Interviewer: The target is a type II toxin-antitoxin system RelE/ParE family toxin from an Elusimicrobiota bacterium.

Target sequence: MFKVIYYVSPRGENFVRDFILSLPEKVGSKVAEHIKYLSLTGPLAKPRYACYLGDKIFELRVSFAHYEPRVLYFFHARGIVLTHGFLKKTRAVPPEEIERAKRIKDGFQ

Starting nanobody, numbered sequentially: QVQLVESGGGLVQAGGSLRLSCAASGFTVEDTIMYWYRQAPGKEREWVAAILPDEDSTEYADSVKGRFTISRDNAKNTVYLQMNSLKPEDTAVYYCYVNYGGDYWGQGTQVTVSA

This is the structural model for those sequences.
């Protein structure tokens, strides 16, 4: 079991929490379920739920009711740090989302 | 082209040791999670060990914990599985695995542990 950490910015912003709350309730609940799955499986998450994106950044994959939520994360100190979430509108994760997660990772701790 | 090539398998007596190697190409082993799996005859493939990009944190299946050690040599882009105190139950084909835009498996290396 891996500890899941929601990144909180220096200004107190919890991007993943805000993302989940921005979604229709059932879609947000699915994202929360997948985060719990990730905490229980850690590195053993099945490929359809987690994928490596490069630069030590991973994506948590959710598909529900025509929505494609994504939550980016990295491993730290035997934990999982969730950086932020977004709705995937294209076939590939936009490079700017990966760069955002990398900036959070590089500044973490 | 992601490619994984295992080596180091063989026949060993119970209580013995072997070191498996997995040479990787097409990606950097340091940057992702690398895994060992094994499959005994008539059994499902099962996870054995993982090494994470986070300061090489490691995880092990309960059945091998304390006996097996996963490691990597980033300069050689190679992952290892040091197997000590081997038991007949460890007899299997051992596979190196990575999820990097898809599932990539090596061809496997046979480990046989005799009584």
């Amino acid at each position: 079991m891996f500890k899941v950490i929601y990144y909180v910015s220096p200004r107190g912003e919890n991007f993943v929490r805000d993302f989940i709350l921005s979604l229709p309730e059932k879609v947000g609940s699915k994202v929360a379920e997948h985060i719990k799955y990730l905490s229980l499986t850690g590195p053993l998450a099945k490929p359809r739920y987690a994928c490596y994106l490069g630069d030590k950044i991973f994506e948590l994959r959710v598909s529900f009711a025509h929505y494609e939520p994504r939550v980016l994360y990295f491993f730290h100190a035997r934990g999982i740090v969730l950086t932020h979430g977004f709705l995937k509108k294209t076939r590939a994760v936009p490079p700017e989302e990966i760069e955002r997660a990398k900036r959070i990772k590089d500044g973490f701790q | 082209q992601v490619q994984l090539v295992e080596s180091g398998g063989g026949l060993v007596q119970a209580g013995g040791s072997l070191r498996l190697s997995c040479a990787a190409s097409g990606f950097t082993v340091e940057d992702t999670i690398m895994y060992w799996y094994r499959q005994a005859p008539g059994k499902e493939r099962e996870w054995v060990a993982a090494i994470l990009p986070d300061e090489d944190s490691t995880e092990y299946a309960d059945s091998v914990k304390g006996r097996f050690t996963i490691s990597r040599d980033n300069a050689k882009n190679t992952v290892y599985l040091q197997m000590n105190s081997l038991k007949p139950e460890d007899t299997a084909v051992y596979y190196c695995y990575v999820n990097y835009g898809g599932d990539y498996w090596g061809q496997g290396t046979q480990v046989t542990v005799s009584a």

Designer: Every structure and binding outcome here is a computed prediction, not a measurement.

Interviewer: The first candidate is Y35→N in the binder's CDR1. The tyrosine hydrogen-bonds to the backbone of target P43 and packs against P43 and L44. Does the edit hurt predicted binding?

Designer: Yes, it does, and no reliable pose emerges. Asparagine is probably too short to replace both the ring's packing and its hydrogen bond. The starting design remains the reference.

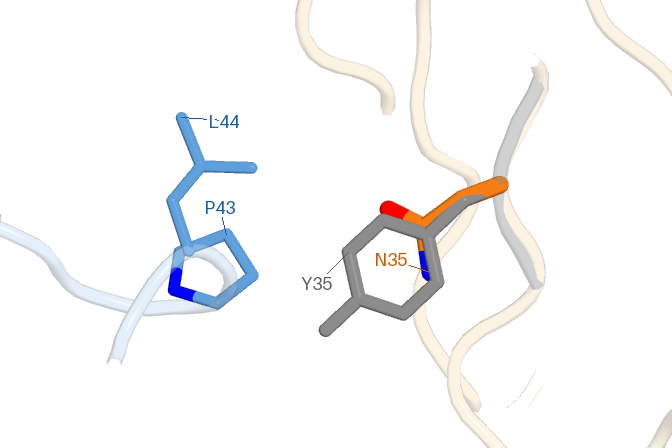
Y35→N beside target P43 and L44, with the old side chain gray, the new one orange and target residues blue. Only one of the repeated predictions is pictured each time, with dashes for its possible hydrogen bonds; the discussion ignores those that don't recur across predictions.

Interviewer: In CDR3, binder G101 only grazes target C51 and Y52. How does G101→R affect the computed favourability of binding?

Designer: It goes up, making this the reference. R101 pairs backbone to backbone with target Y52, packs against L53 and hydrogen-bonds to its backbone. Binder N99 also gains a backbone bond with Y52 and contact with C51. The loop seems to settle along the target's strand.

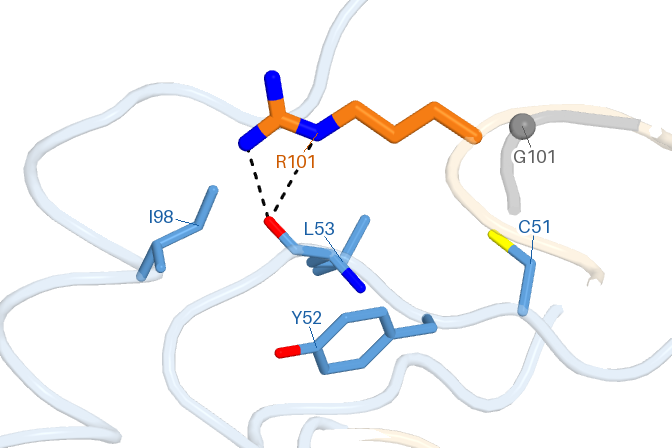
G101→R with target C51, Y52, L53 and I98.

Interviewer: Next, E30→D, Y35→N and S57→E together. Binder E30 brushes target K56, Y35 holds P43 and L44, and S57 in CDR2 brushes R78. What is the predicted impact on binding strength?

Designer: It decreases sharply, with no dependable pose. Y35→N is unfavourable alone and may contribute, but the other edits' effects can't be separated.

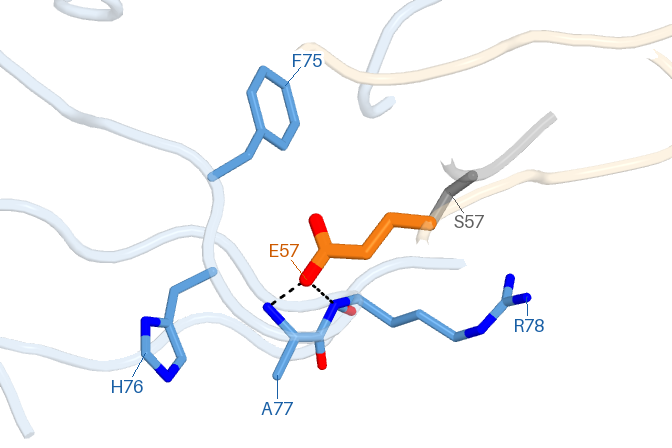
S57→E near target F75, H76, A77 and R78.

Interviewer: Binder N99 hydrogen-bonds to the backbones of target A50 and Y52 and touches C51. Does N99→M hurt binding in the model?

Designer: Yes, badly, and the pose becomes uncertain. Methionine is longer and lacks the amide, so it probably fits poorly against this exposed backbone.

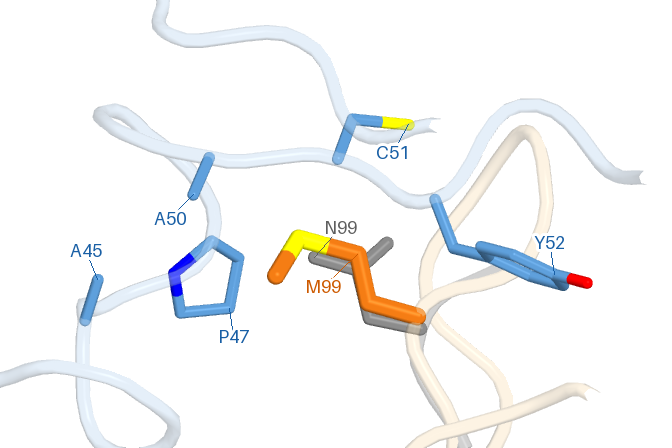
N99→M with target A45, P47, A50, C51 and Y52.

Interviewer: In CDR2, binder D54 lies against target F75 and H76 and hydrogen-bonds to the backbones of A77 and R78. What does D54→Y do to predicted favourability?

Designer: It is essentially unaffected, so the reference stands. Tyrosine keeps only the F75 contact, while binder contacts around target P43, L44, P47 and Y52 rearrange. Aspartate's hydrogen bonds appear dispensable, or are offset by those shifts.

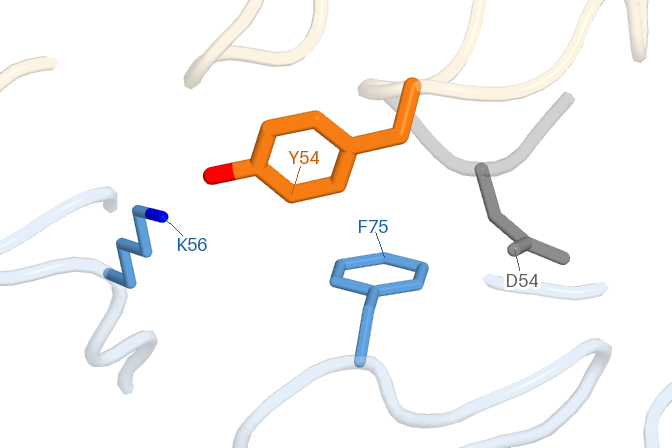
D54→Y with target K56 and F75.

Interviewer: Binder S57 hardly reaches target R78. What impact on binding strength is expected from S57→I?

Designer: It increases greatly, and this becomes the reference. Isoleucine packs against target A77 and R78, probably covering nonpolar surface that serine leaves open, since arginine has a hydrocarbon stem. Binder D54 also trades its F75 contact and A77 hydrogen bond for a salt bridge with target K56.

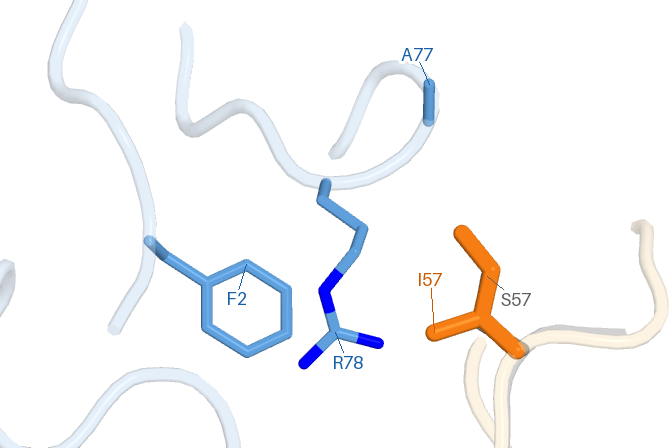
S57→I with target F2, A77 and R78.

Interviewer: Binder Y100 in CDR3 rests on target Y52, L53 and G54. Does Y100→F hurt predicted binding?

Designer: No, it is essentially unchanged. Phenylalanine makes the same contacts, suggesting that the hydroxyl adds little. The reference keeps tyrosine.

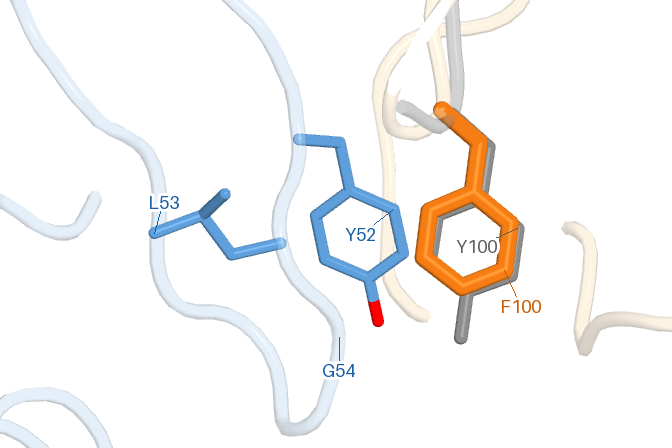
Y100→F with target Y52, L53 and G54.

Interviewer: Now T32→S, P53→V and T58→V. Binder T32 contacts target Y52, P53 sits against F58 and F75, and T58 skims R78. How is modelled favourability affected?

Designer: It drops steeply, leaving no trustworthy pose. Losing proline could loosen CDR2 against the two phenylalanines, but no edit can be singled out.

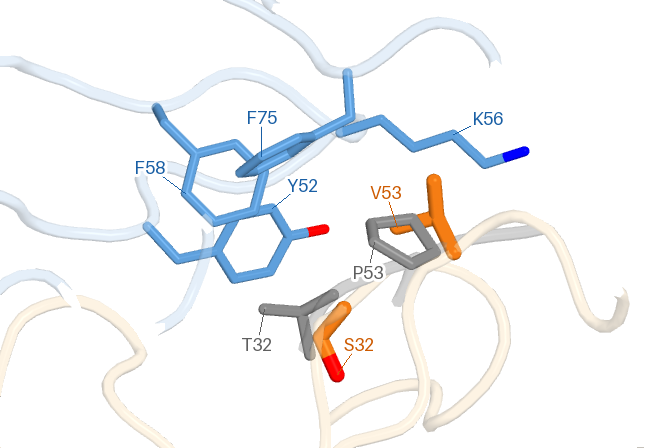
P53→V and T32→S with target Y52, K56, F58 and F75.

Interviewer: What is the predicted impact of Y100→V, replacing the binder's ring over target Y52, L53 and G54?

Designer: Binding strength decreases greatly. Valine reaches only Y52, and binder N99 and R101 lose their backbone pairing with it, while N99 also leaves C51. New CDR2 hydrogen bonds to target A77 and R78 don't compensate. The ring may help hold CDR3 against the strand.

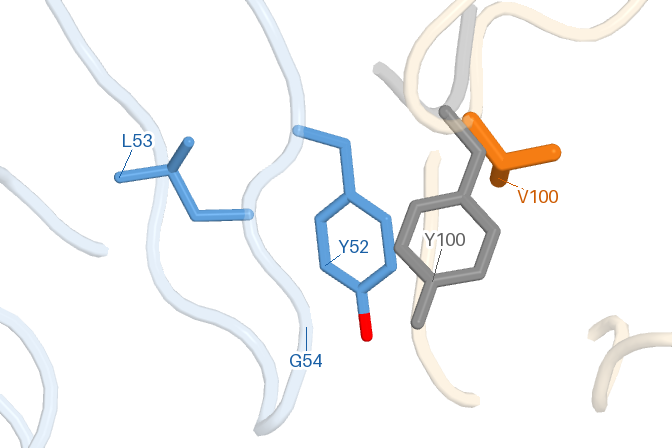
Y100→V with target Y52, L53 and G54.

Interviewer: In CDR1, binder D31 makes a backbone hydrogen bond to target Y52 and leans on K56. Does D31→Y hurt computed binding?

Designer: Yes, severely, and the model can't place the binder with confidence. A small acidic residue plausibly suits the neighbouring lysine better than a bulky ring.

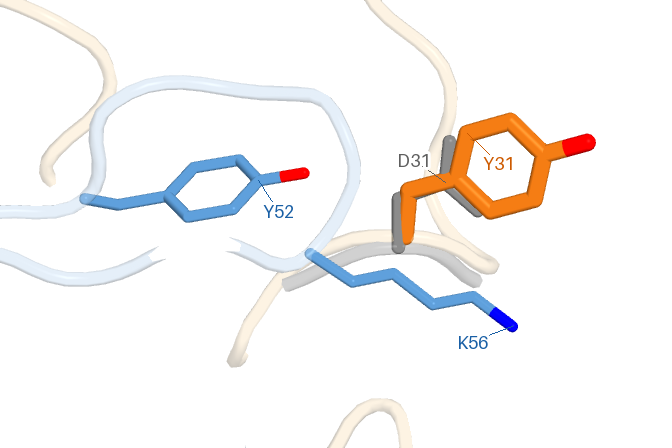
D31→Y with target Y52 and K56.

Interviewer: Binder Y97, at the base of CDR3, makes only glancing contact with target P47. How does Y97→H affect predicted favourability?

Designer: It goes down. Histidine has no lasting target contact, although binder N99 and D103 now pack against P47. The contacts don't readily explain the loss; tyrosine may support the loop itself.

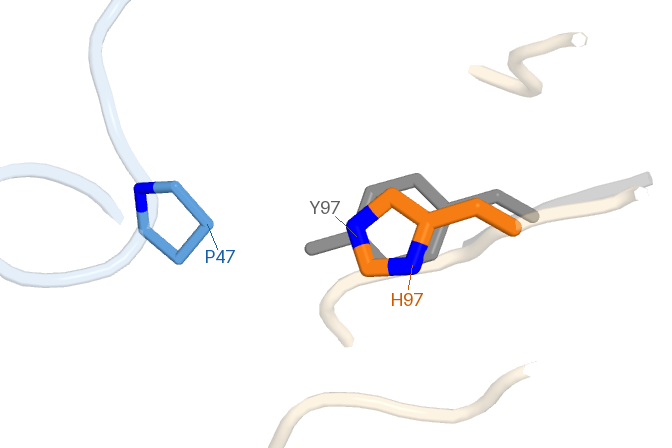
Y97→H with target P47.

Interviewer: And what is the expected impact of Y100→A, again at the binder's ring on target Y52, L53 and G54?

Designer: Binding strength decreases, though less than with valine. Alanine scarcely reaches Y52, so the ring's packing is gone, but the neighbouring backbone bonds survive. That may explain the milder loss.

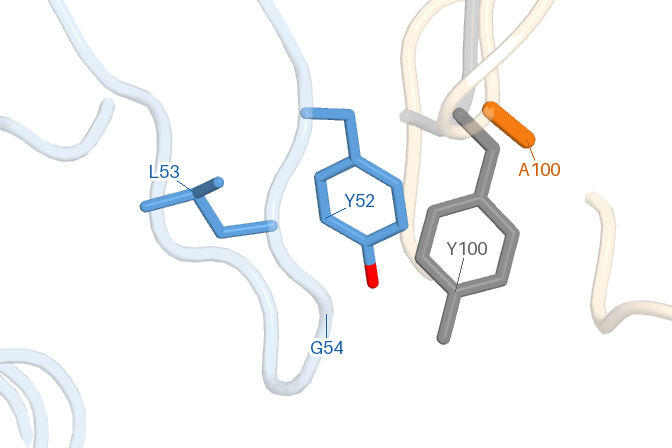
Y100→A with target Y52, L53 and G54.

Interviewer: Next come E55→S, Y100→F and D103→E. Binder E55 has no consistent target contact, Y100 covers target Y52 through G54, and D103 grazes P47. Do they hurt predicted binding?

Designer: No, they help, and all three enter the reference. S55 makes no steady contact, F100 keeps the ring's packing, and the longer E103 rests against P47. Y100→F alone is neutral, which suggests a role for the others, but neither is isolated.

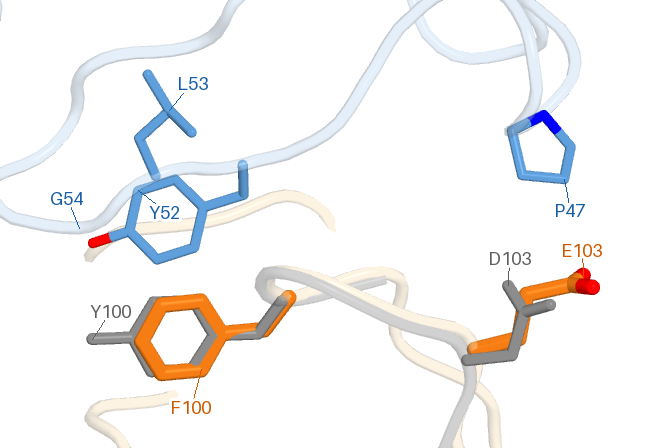
Y100→F and D103→E with target P47, Y52, L53 and G54.

Interviewer: Binder E59 in CDR2 forms a salt bridge with target R78. How does E59→G affect computed favourability?

Designer: It falls a long way. Glycine makes no stable target contact, and a regained backbone bond from binder D31 to target Y52 doesn't make up for it. The charge pair probably matters, though glycine's flexibility could contribute.

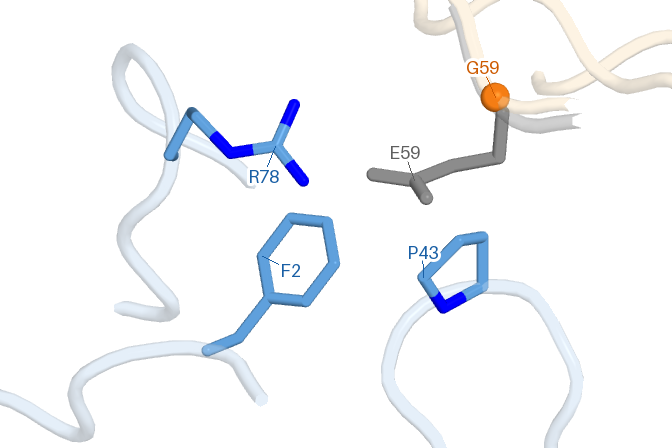
E59→G with target F2, P43 and R78.

Interviewer: What is the predicted impact of N99→W, where the binder's asparagine bonds to target A50 and Y52 and contacts C51?

Designer: Binding strength decreases sharply, with no convincing pose. As with methionine, a larger, mostly nonpolar side chain seems ill suited to this spot.

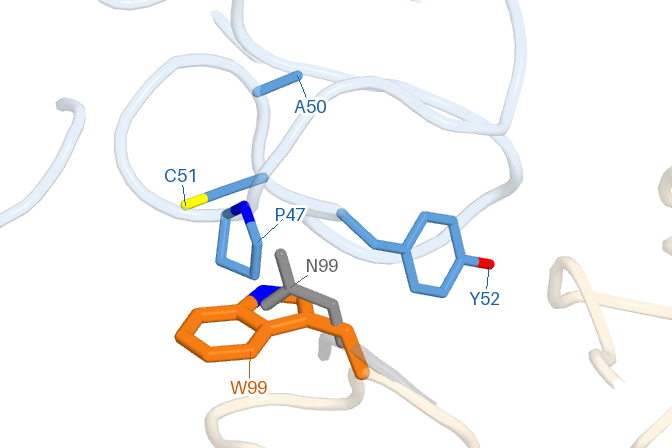
N99→W with target P47, A50, C51 and Y52.

Interviewer: Consider I33→V, I57→S and F100→N. Binder I33 packs against target P43, F58 and F75, I57 against A77 and R78, and F100 against Y52 through G54. Do these hurt modelled binding?

Designer: Yes, heavily. V33 keeps its partners, but S57 only brushes R78 and N100 only brushes Y52. Binder D54 loses its salt bridge, and N99 its pairing with target Y52. The edits at 57 and 100 look responsible, although this candidate can't apportion the loss.

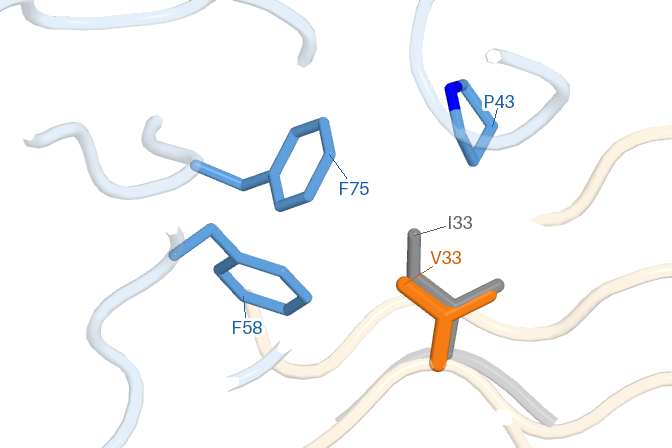
I33→V with target P43, F58 and F75.

Interviewer: How does F100→N alone affect predicted favourability, removing the binder's ring from target Y52, L53 and G54?

Designer: It goes down steeply. Asparagine hardly meets Y52, and binder N99 loses its C51 contact and Y52 pairing, though D31 regains a bond to Y52. This edit suffices for a large loss, again pointing to the ring as a support for CDR3.

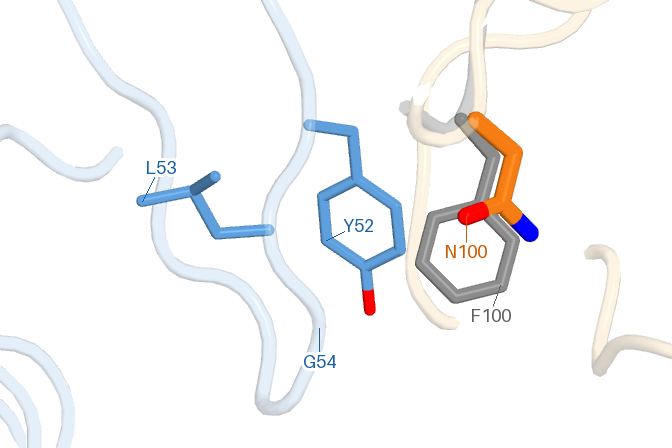
F100→N with target Y52, L53 and G54.

Interviewer: Which design comes out best overall?

Designer: The one carrying E55→S, S57→I, Y100→F, G101→R and D103→E. It has a confidently modelled interface and is predicted to bind far better than the start.

Final sequence: QVQLVESGGGLVQAGGSLRLSCAASGFTVEDTIMYWYRQAPGKEREWVAAILPDSDITEYADSVKGRFTISRDNAKNTVYLQMNSLKPEDTAVYYCYVNFRGEYWGQGTQVTVSA

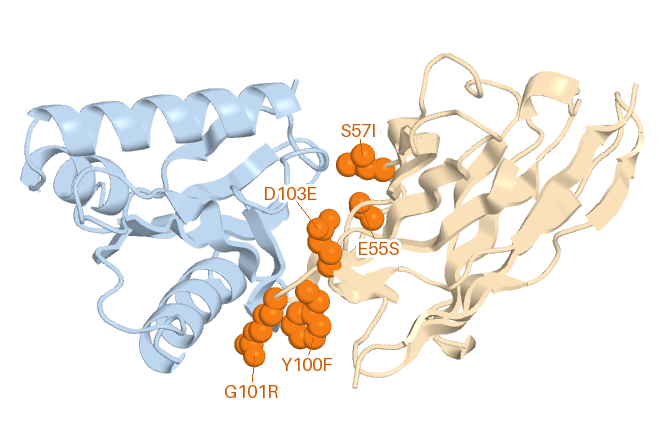
The final complex, with the target pale blue, the binder pale orange and side chains that differ from the start as orange spheres.

Interviewer: What does this target want from a binder?

Designer: Along the target's strand from A50 to G54, the predictions favour a CDR3 that pairs with the backbone, using compact, polar N99, an aromatic ring at 100, and arginine over glycine at 101. Around target R78, they favour hydrophobic I57 and acidic E59. Binder Y35 suits target P43 and L44, and D31 suits K56. Binder I33, W47, L52 and P53 cover the nonpolar patch of target F2, P43, L44, F58 and F75, though none is edited alone.

Binder position 54 tolerates tyrosine, at least with serine at 57. The predictions disfavour bulk at 31 or 99, glycine at 59, histidine at 97, and giving up the ring at 35 or 100.